# Reading the interface of a minibinder for a Rothia head-to-tail stopper

Target, the head-to-tail stopper from Rothia: MSLIRKPRHTVTVVLRQEQDDGEGALDYVETGRIEVPCNVHPSSTTDVESFGVKPNDLYTVTAPPGIWPGDPLSLIVWEGDIYTQRGRLLKSRMGRATQHDKVYMERGNGTGL

Starting design, a helical minibinder of 82 residues: SDMDEIVATVARSLLPVLADIERDGVSRSALRSIERYIRNRFRVNPSDDPYVRRLRREVFAALARAKRARARRRKARRRRHQ

The site on the target has a strand portion, made of L15, Q17, T31 through E35 and P37, and a loop portion, made of K6, P7 and P64 through P69. In the starting design, helix 1 lies along the strand running from target G32 to P37, while helix 2 reaches from target Q17 to the loop around I67.

All structures and outcomes here are computed predictions, not measurements. Each step mutates the baseline, meaning the best design so far, and is judged against it.

## Step 1: V17H/A30L

Binder V17 in helix 1 rests against target G32, and binder A30 in helix 2 against target Q17. Does V17H/A30L leave predicted binding better or worse than the baseline's?

Far worse. The variant cannot be placed reliably on the target, so there are no new contacts to read. Both side chains grow and may crowd the site, but their effects cannot be separated. The starting design remains the baseline.

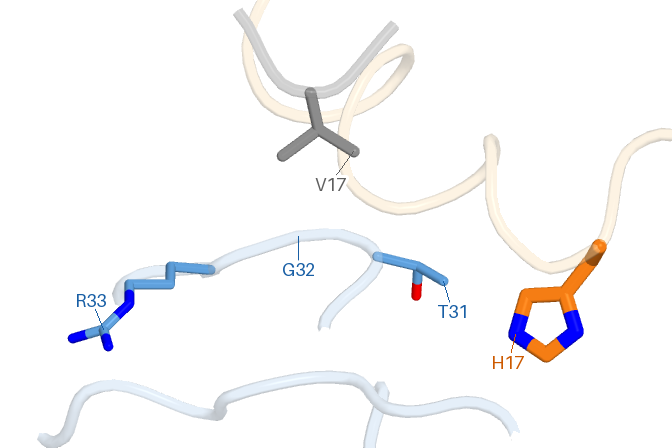
V17H overlaid on the earlier design's pose near target T31, G32 and R33, with the old side chain gray, the new one orange and target residues blue. Here and below, any dashes link polar atoms that lie close in one sampled model; only those that persist from model to model count as bonds in the text.

## Step 2: V10N

Binder V10 in helix 1 only grazes target I34, E35, P37 and I67. Does V10N give better predicted affinity than the baseline has?

No, far poorer, and the mutation is dropped. No dependable binding arrangement emerges. Valine faces a mostly nonpolar patch, where an asparagine amide would probably lose water without finding replacement hydrogen bonds.

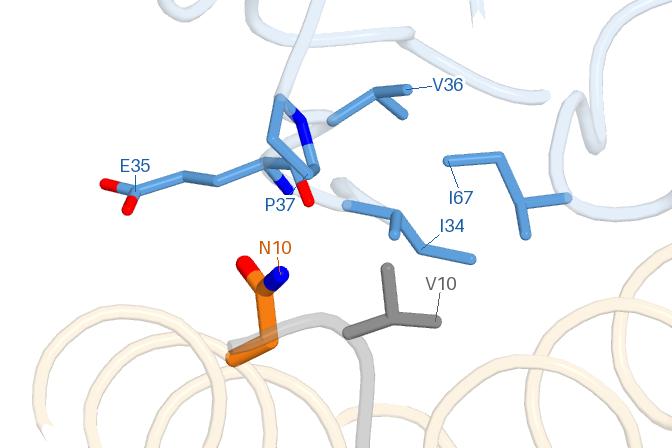
V10N beside target I34, E35, V36, P37 and I67.

## Step 3: S13R/L14F

In helix 1, binder S13 contacts target I34 and E35 and hydrogen-bonds to the E35 backbone, while binder L14 leans on target I34. What's the verdict on S13R/L14F?

Unfavourable, with much weaker predicted binding and an uncertain placement. Serine is short, so its bond implies that helix and strand lie close together. Arginine, phenylalanine or both may be too bulky for that spacing. Neither is kept.

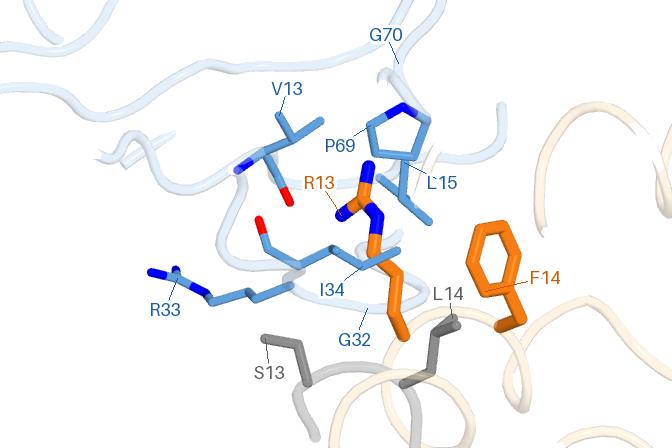
S13R/L14F overlaid on the earlier pose, with target residues including L15, R33, I34 and P69.

## Step 4: M3Y/T9M

Early in helix 1, binder M3 sits against target P64 and binder T9 against target P37. Is binding expected to be better or worse with M3Y/T9M?

Much worse, so the baseline stands. The prediction settles on no convincing complex. Tyrosine and methionine can both pack well against proline in general, and the contacts do not explain this loss.

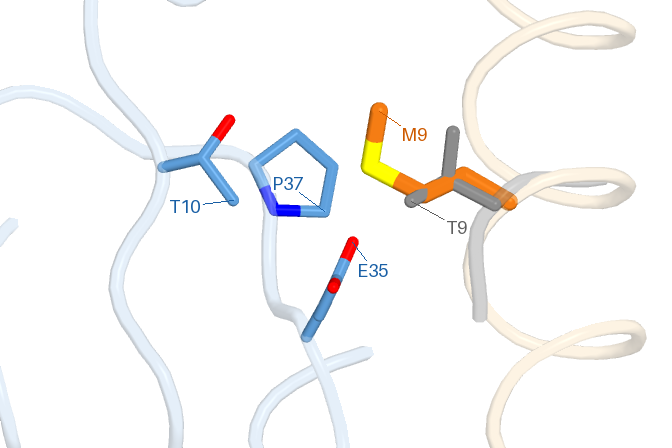
T9M beside target T10, E35 and P37.

## Step 5: V17T/R70G

Binder V17 touches target G32, whereas binder R70 in helix 3 has no lasting contact with the target. Does V17T/R70G raise predicted affinity?

Yes, greatly, and this variant becomes the baseline. T17 keeps the contact with target G32 and adds a hydrogen bond to the target R33 backbone. Binder Y37 also gains contact with target I34, while G70 stays out of the interface.

Threonine is close to valine in shape but carries a hydroxyl, which suits an exposed strand backbone. That is a plausible source of the gain, although a contribution from R70G cannot be excluded.

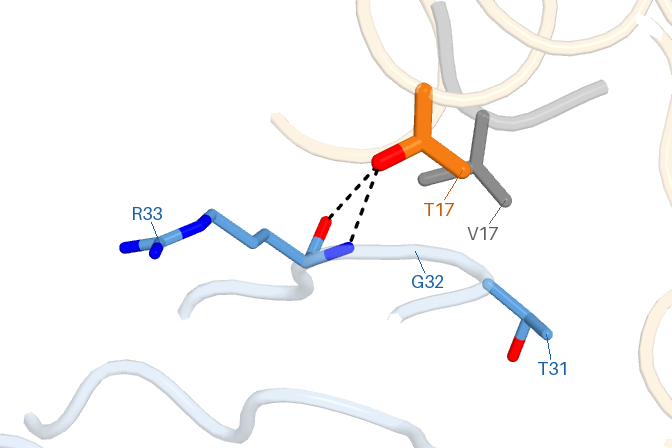
V17T beside target T31, G32 and R33.

## Step 6: V26S/S29E

Binder V26, in the loop after helix 1, lies against target T31, and binder S29 in helix 2 hydrogen-bonds to target Q17. What's the verdict on V26S/S29E?

Unfavourable: modelled binding weakens, and the pair is discarded. S26 loses hold of the target, E29 only brushes target Q17, and binder S27 loses its own bond to Q17. The mutations appear to loosen this whole corner, though either could be responsible.

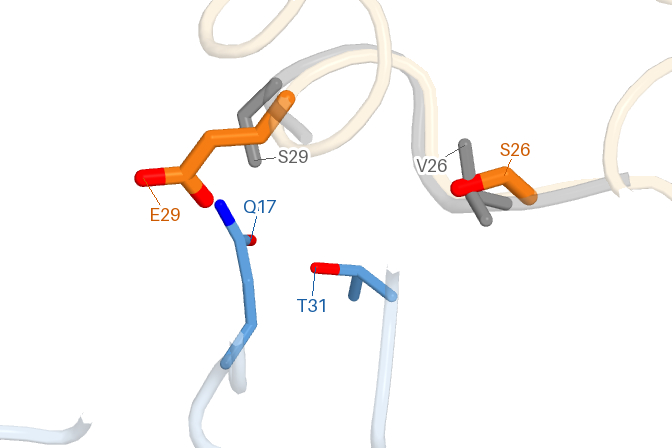
V26S/S29E beside target Q17 and T31.

## Step 7: I34Q

The binder's own I34, in helix 2, makes only glancing contact with target L15 and T31. Does I34Q leave predicted binding better or worse?

Far worse, so isoleucine stays. Q34 lightly touches target L15 and I34, a change too small to explain the result. Isoleucine may help hold the binder's helices together beside the interface, a job for which polar glutamine is poorly suited.

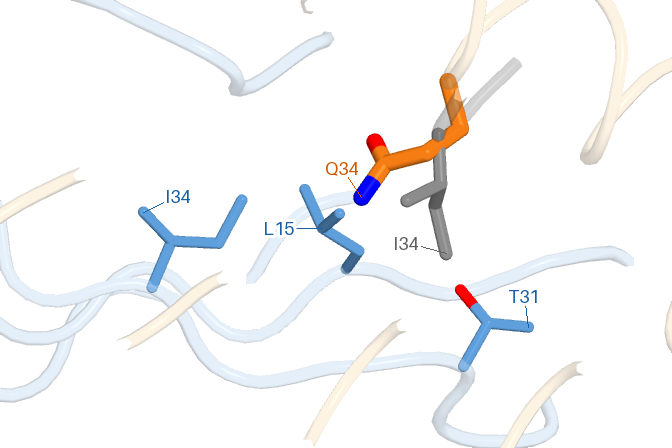
Binder I34Q beside target L15, T31 and I34.

## Step 8: S13D/S27Y

Binder S13 hydrogen-bonds to the target E35 backbone, and binder S27, in the loop, to target Q17. Does S13D/S27Y improve computed affinity?

No, it falls sharply, and the binder's position becomes uncertain. Aspartate cannot donate a hydrogen bond as serine can, and it brings negative charge near target E35. Tyrosine may be too long to preserve the bond to Q17. Either could account for the loss, and neither is kept.

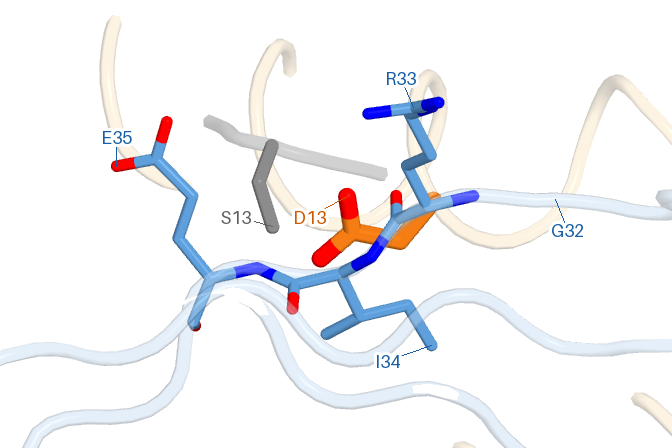
S13D overlaid on the earlier pose near target G32, R33, I34 and E35.

## Step 9: R41L

Binder R41, late in helix 2, rests on target I67. What's the verdict on R41L?

Favourable: predicted binding improves, and R41L joins the baseline. L41 itself only skims target G66 and I67, but binder V44 now meets target P65, and binder N45 hydrogen-bonds to the P65 backbone. Replacing a long, charged side chain with a shorter, nonpolar one probably lets the end of the helix settle against this uncharged loop.

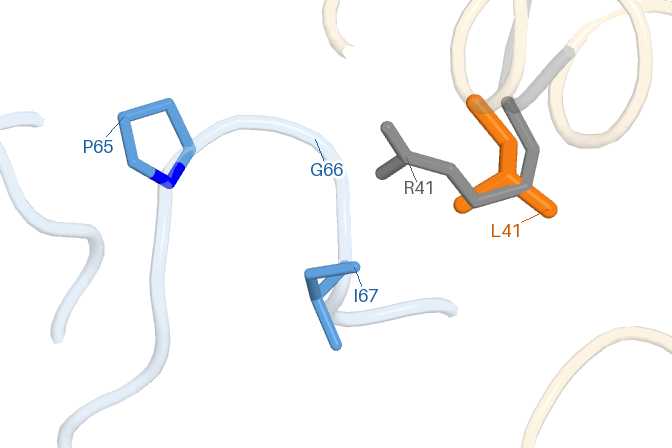
R41L beside target P65, G66 and I67.

## Step 10: T9Y

Binder T9 in helix 1 contacts target P37. Is modelled binding better or worse with T9Y?

Neither; it looks about equal, and the baseline keeps threonine. Y9 spreads across target T10, E35 and P37, while binder S13 loses contact with target I34. The ring finds room, but what it adds may be offset a helical turn away.

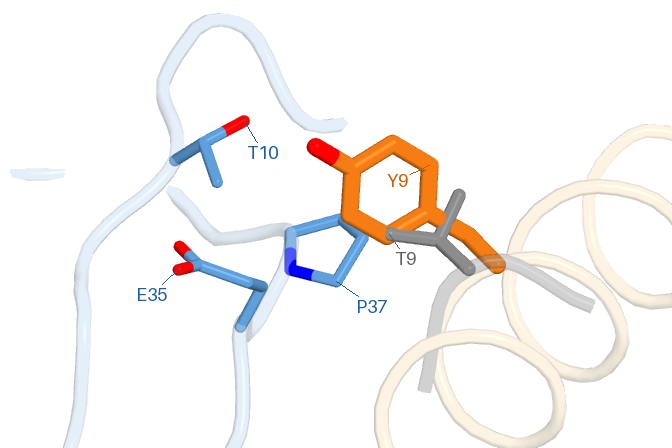
T9Y beside target T10, E35 and P37.

## Step 11: D2E/S13A

Binder D2, at the start of helix 1, touches target K6, and binder S13 fits against target I34 and E35, bonding to the latter's backbone. Does D2E/S13A give better predicted affinity?

No, far poorer, and both mutations are dropped. E2 still reaches target K6. A13 keeps target I34 but loses both the contact and the hydrogen bond with E35, and binder Y37 parts from target I34. Alanine adds no bulk, so the missing hydroxyl is the likeliest cause, although D2E is not tested alone.

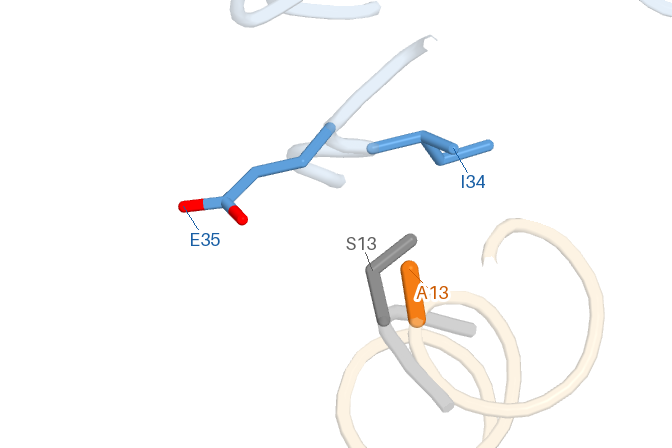
S13A beside target I34 and E35.

## Step 12: L14F/N40Y

Binder L14 presses on target I34, and binder N40 in helix 2 just reaches target G66. What's the verdict on L14F/N40Y?

Unfavourable, with weaker predicted binding, so the baseline holds. F14 keeps target I34, and Y40 settles on target G66. Binder T9 and V44 gain target E35 and G66 respectively, but binder D2 loses target K6 and binder Y37 loses target I34. The added rings may shift the helices into a poorer overall fit.

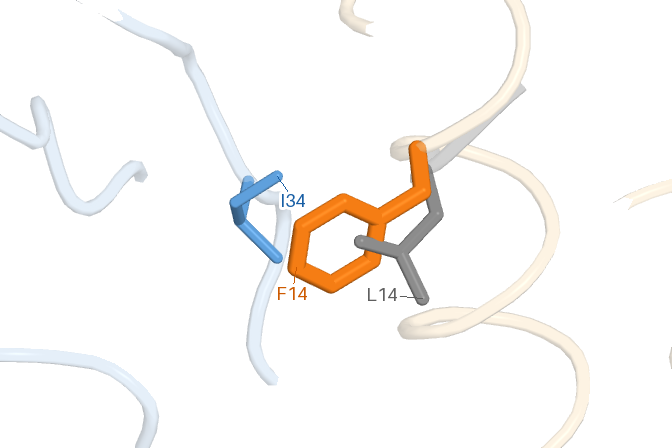
L14F beside target I34.

## Step 13: I21Y

Binder I21, late in helix 1, has only slight contact with target T31. Does I21Y make expected binding better or worse?

Neither; it is about the same, and the mutation is not adopted. Y21 lies against target T31 and hydrogen-bonds to its backbone. At the edge of the site, such a bond may do little more than replace one made with water.

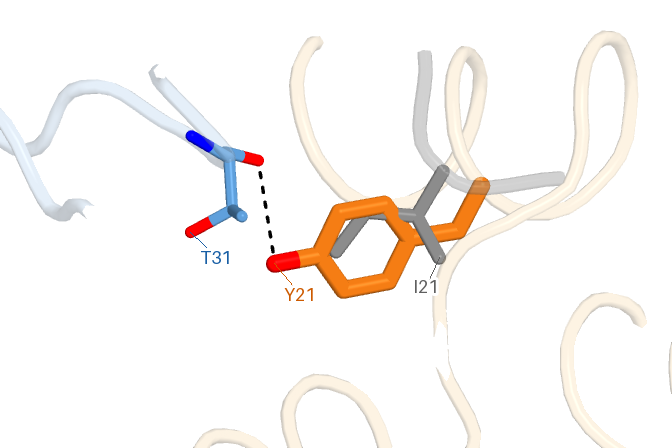
I21Y beside target T31.

## Step 14: I21T/N45D

Binder I21 grazes target T31, and binder N45, in the loop after helix 2, hydrogen-bonds to the target P65 backbone. Does I21T/N45D increase predicted affinity?

No, it is about equal, and the baseline is unchanged. T21 still only grazes target T31. D45 loses its hold on the target, and binder V44 leaves target P65. Meanwhile binder I6 gains target P64, and binder N40 bonds to the target G66 backbone. These gains may compensate, suggesting that the loop can be held in more than one way.

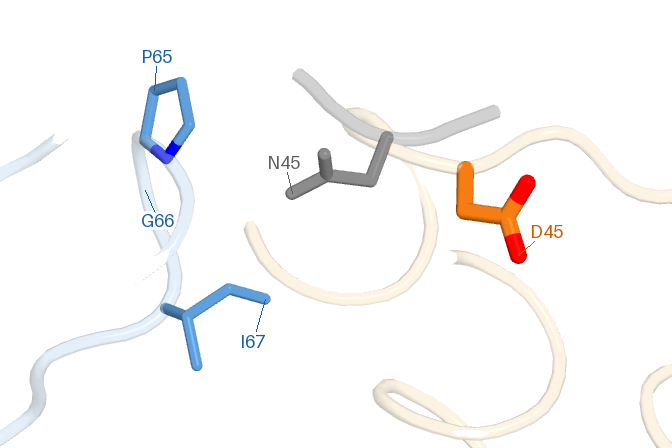
N45D beside target P65, G66 and I67.

## Step 15: S13V/L14V

Binder S13 and L14 both meet target I34, with S13 also bonded to the target E35 backbone. What's the verdict on S13V/L14V?

Strongly unfavourable: predicted binding is much weaker, with no trustworthy placement, and the pair is set aside. Valine offers no hydroxyl at 13 and less reach at 14. Adjacent beta-branched residues may also destabilize the helix.

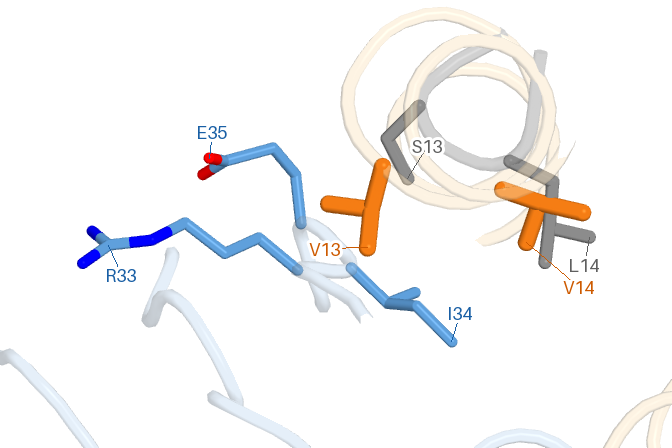
S13V/L14V overlaid on the earlier pose near target R33, I34 and E35.

## Step 16: S13E

Binder S13, tucked against target I34 and bonded to the E35 backbone, now changes alone. Is predicted binding better or worse with S13E?

Far worse, and the complex is no longer well defined, so serine stays. This time the loss belongs to position 13. Repulsion from target E35 may contribute, but variants carrying arginine, aspartate, alanine and valine also fare badly. A need for a small hydrogen-bonding side chain would fit them all.

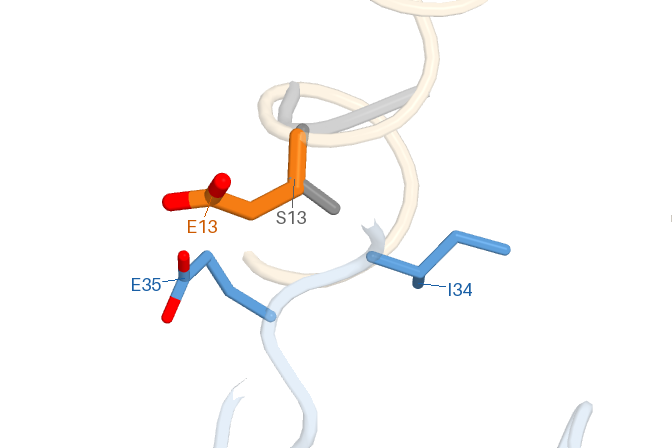
S13E overlaid on the earlier pose near target I34 and E35.

## Step 17: I21S/Y37I

Binder I21 brushes target T31. Binder Y37 in helix 2 contacts target I34, I67, W68 and P69 and hydrogen-bonds to the I67 backbone. Does I21S/Y37I give better computed affinity?

No, about equal, so neither mutation is carried forward. S21 remains marginal at target T31. I37 gives up target I67 and W68, keeps I34 and P69, and adds L15, while binder V44 gains target G66. New nonpolar packing may make up for the lost ring and hydrogen bond.

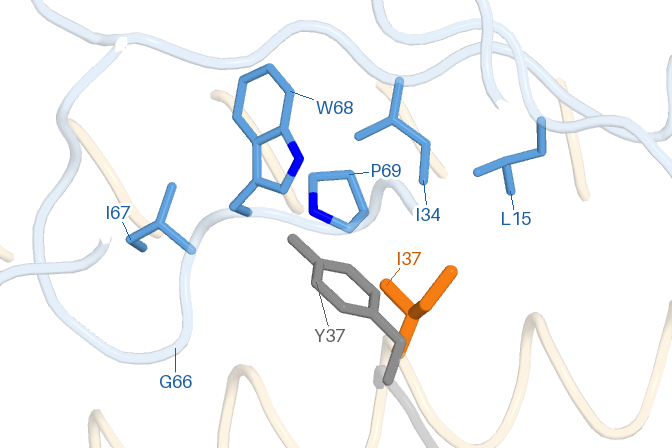
Y37I beside target L15, I34 and G66 through P69.

## What this target wants from a binder

The best design is the baseline from step 9. It carries V17T/R41L/R70G and is predicted to bind far better than the starting design.

Its sequence: SDMDEIVATVARSLLPTLADIERDGVSRSALRSIERYIRNLFRVNPSDDPYVRRLRREVFAALARAKRAGARRRKARRRRHQ

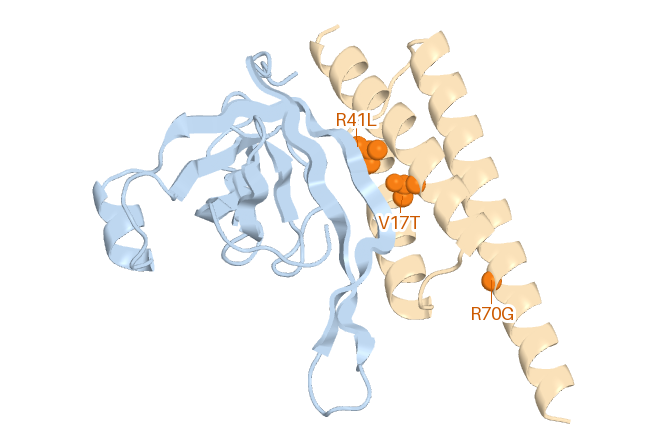
The whole final complex, with the target pale blue, the binder pale orange and side chains that differ from the start as orange spheres.

Along the target strand, the predictions favor small hydroxyl side chains that reach the backbone: binder S13 for target E35 and, with less direct evidence, binder T17 for target R33. Around them they favor aliphatic residues at binder V10, L14 and I34, even where direct contact is slight. Binder V26, S27 and S29 appear worth keeping for the corner at target T31 and Q17.

Facing the target loop from P64 to P69, the predictions favor leucine over arginine at binder position 41 and a side chain with nonpolar surface at 37, where tyrosine serves and isoleucine appears tolerated. Binder positions 9, 21 and 45 accept some changes with little effect on expected binding, so an extra contact is not in itself an improvement.

The predictions argue most clearly against replacing binder S13 or putting polar amides at binder positions 10 and 34. Added bulk at binder 3, 14, 17, 27, 30 or 40 also deserves caution, though that evidence comes only from paired mutations.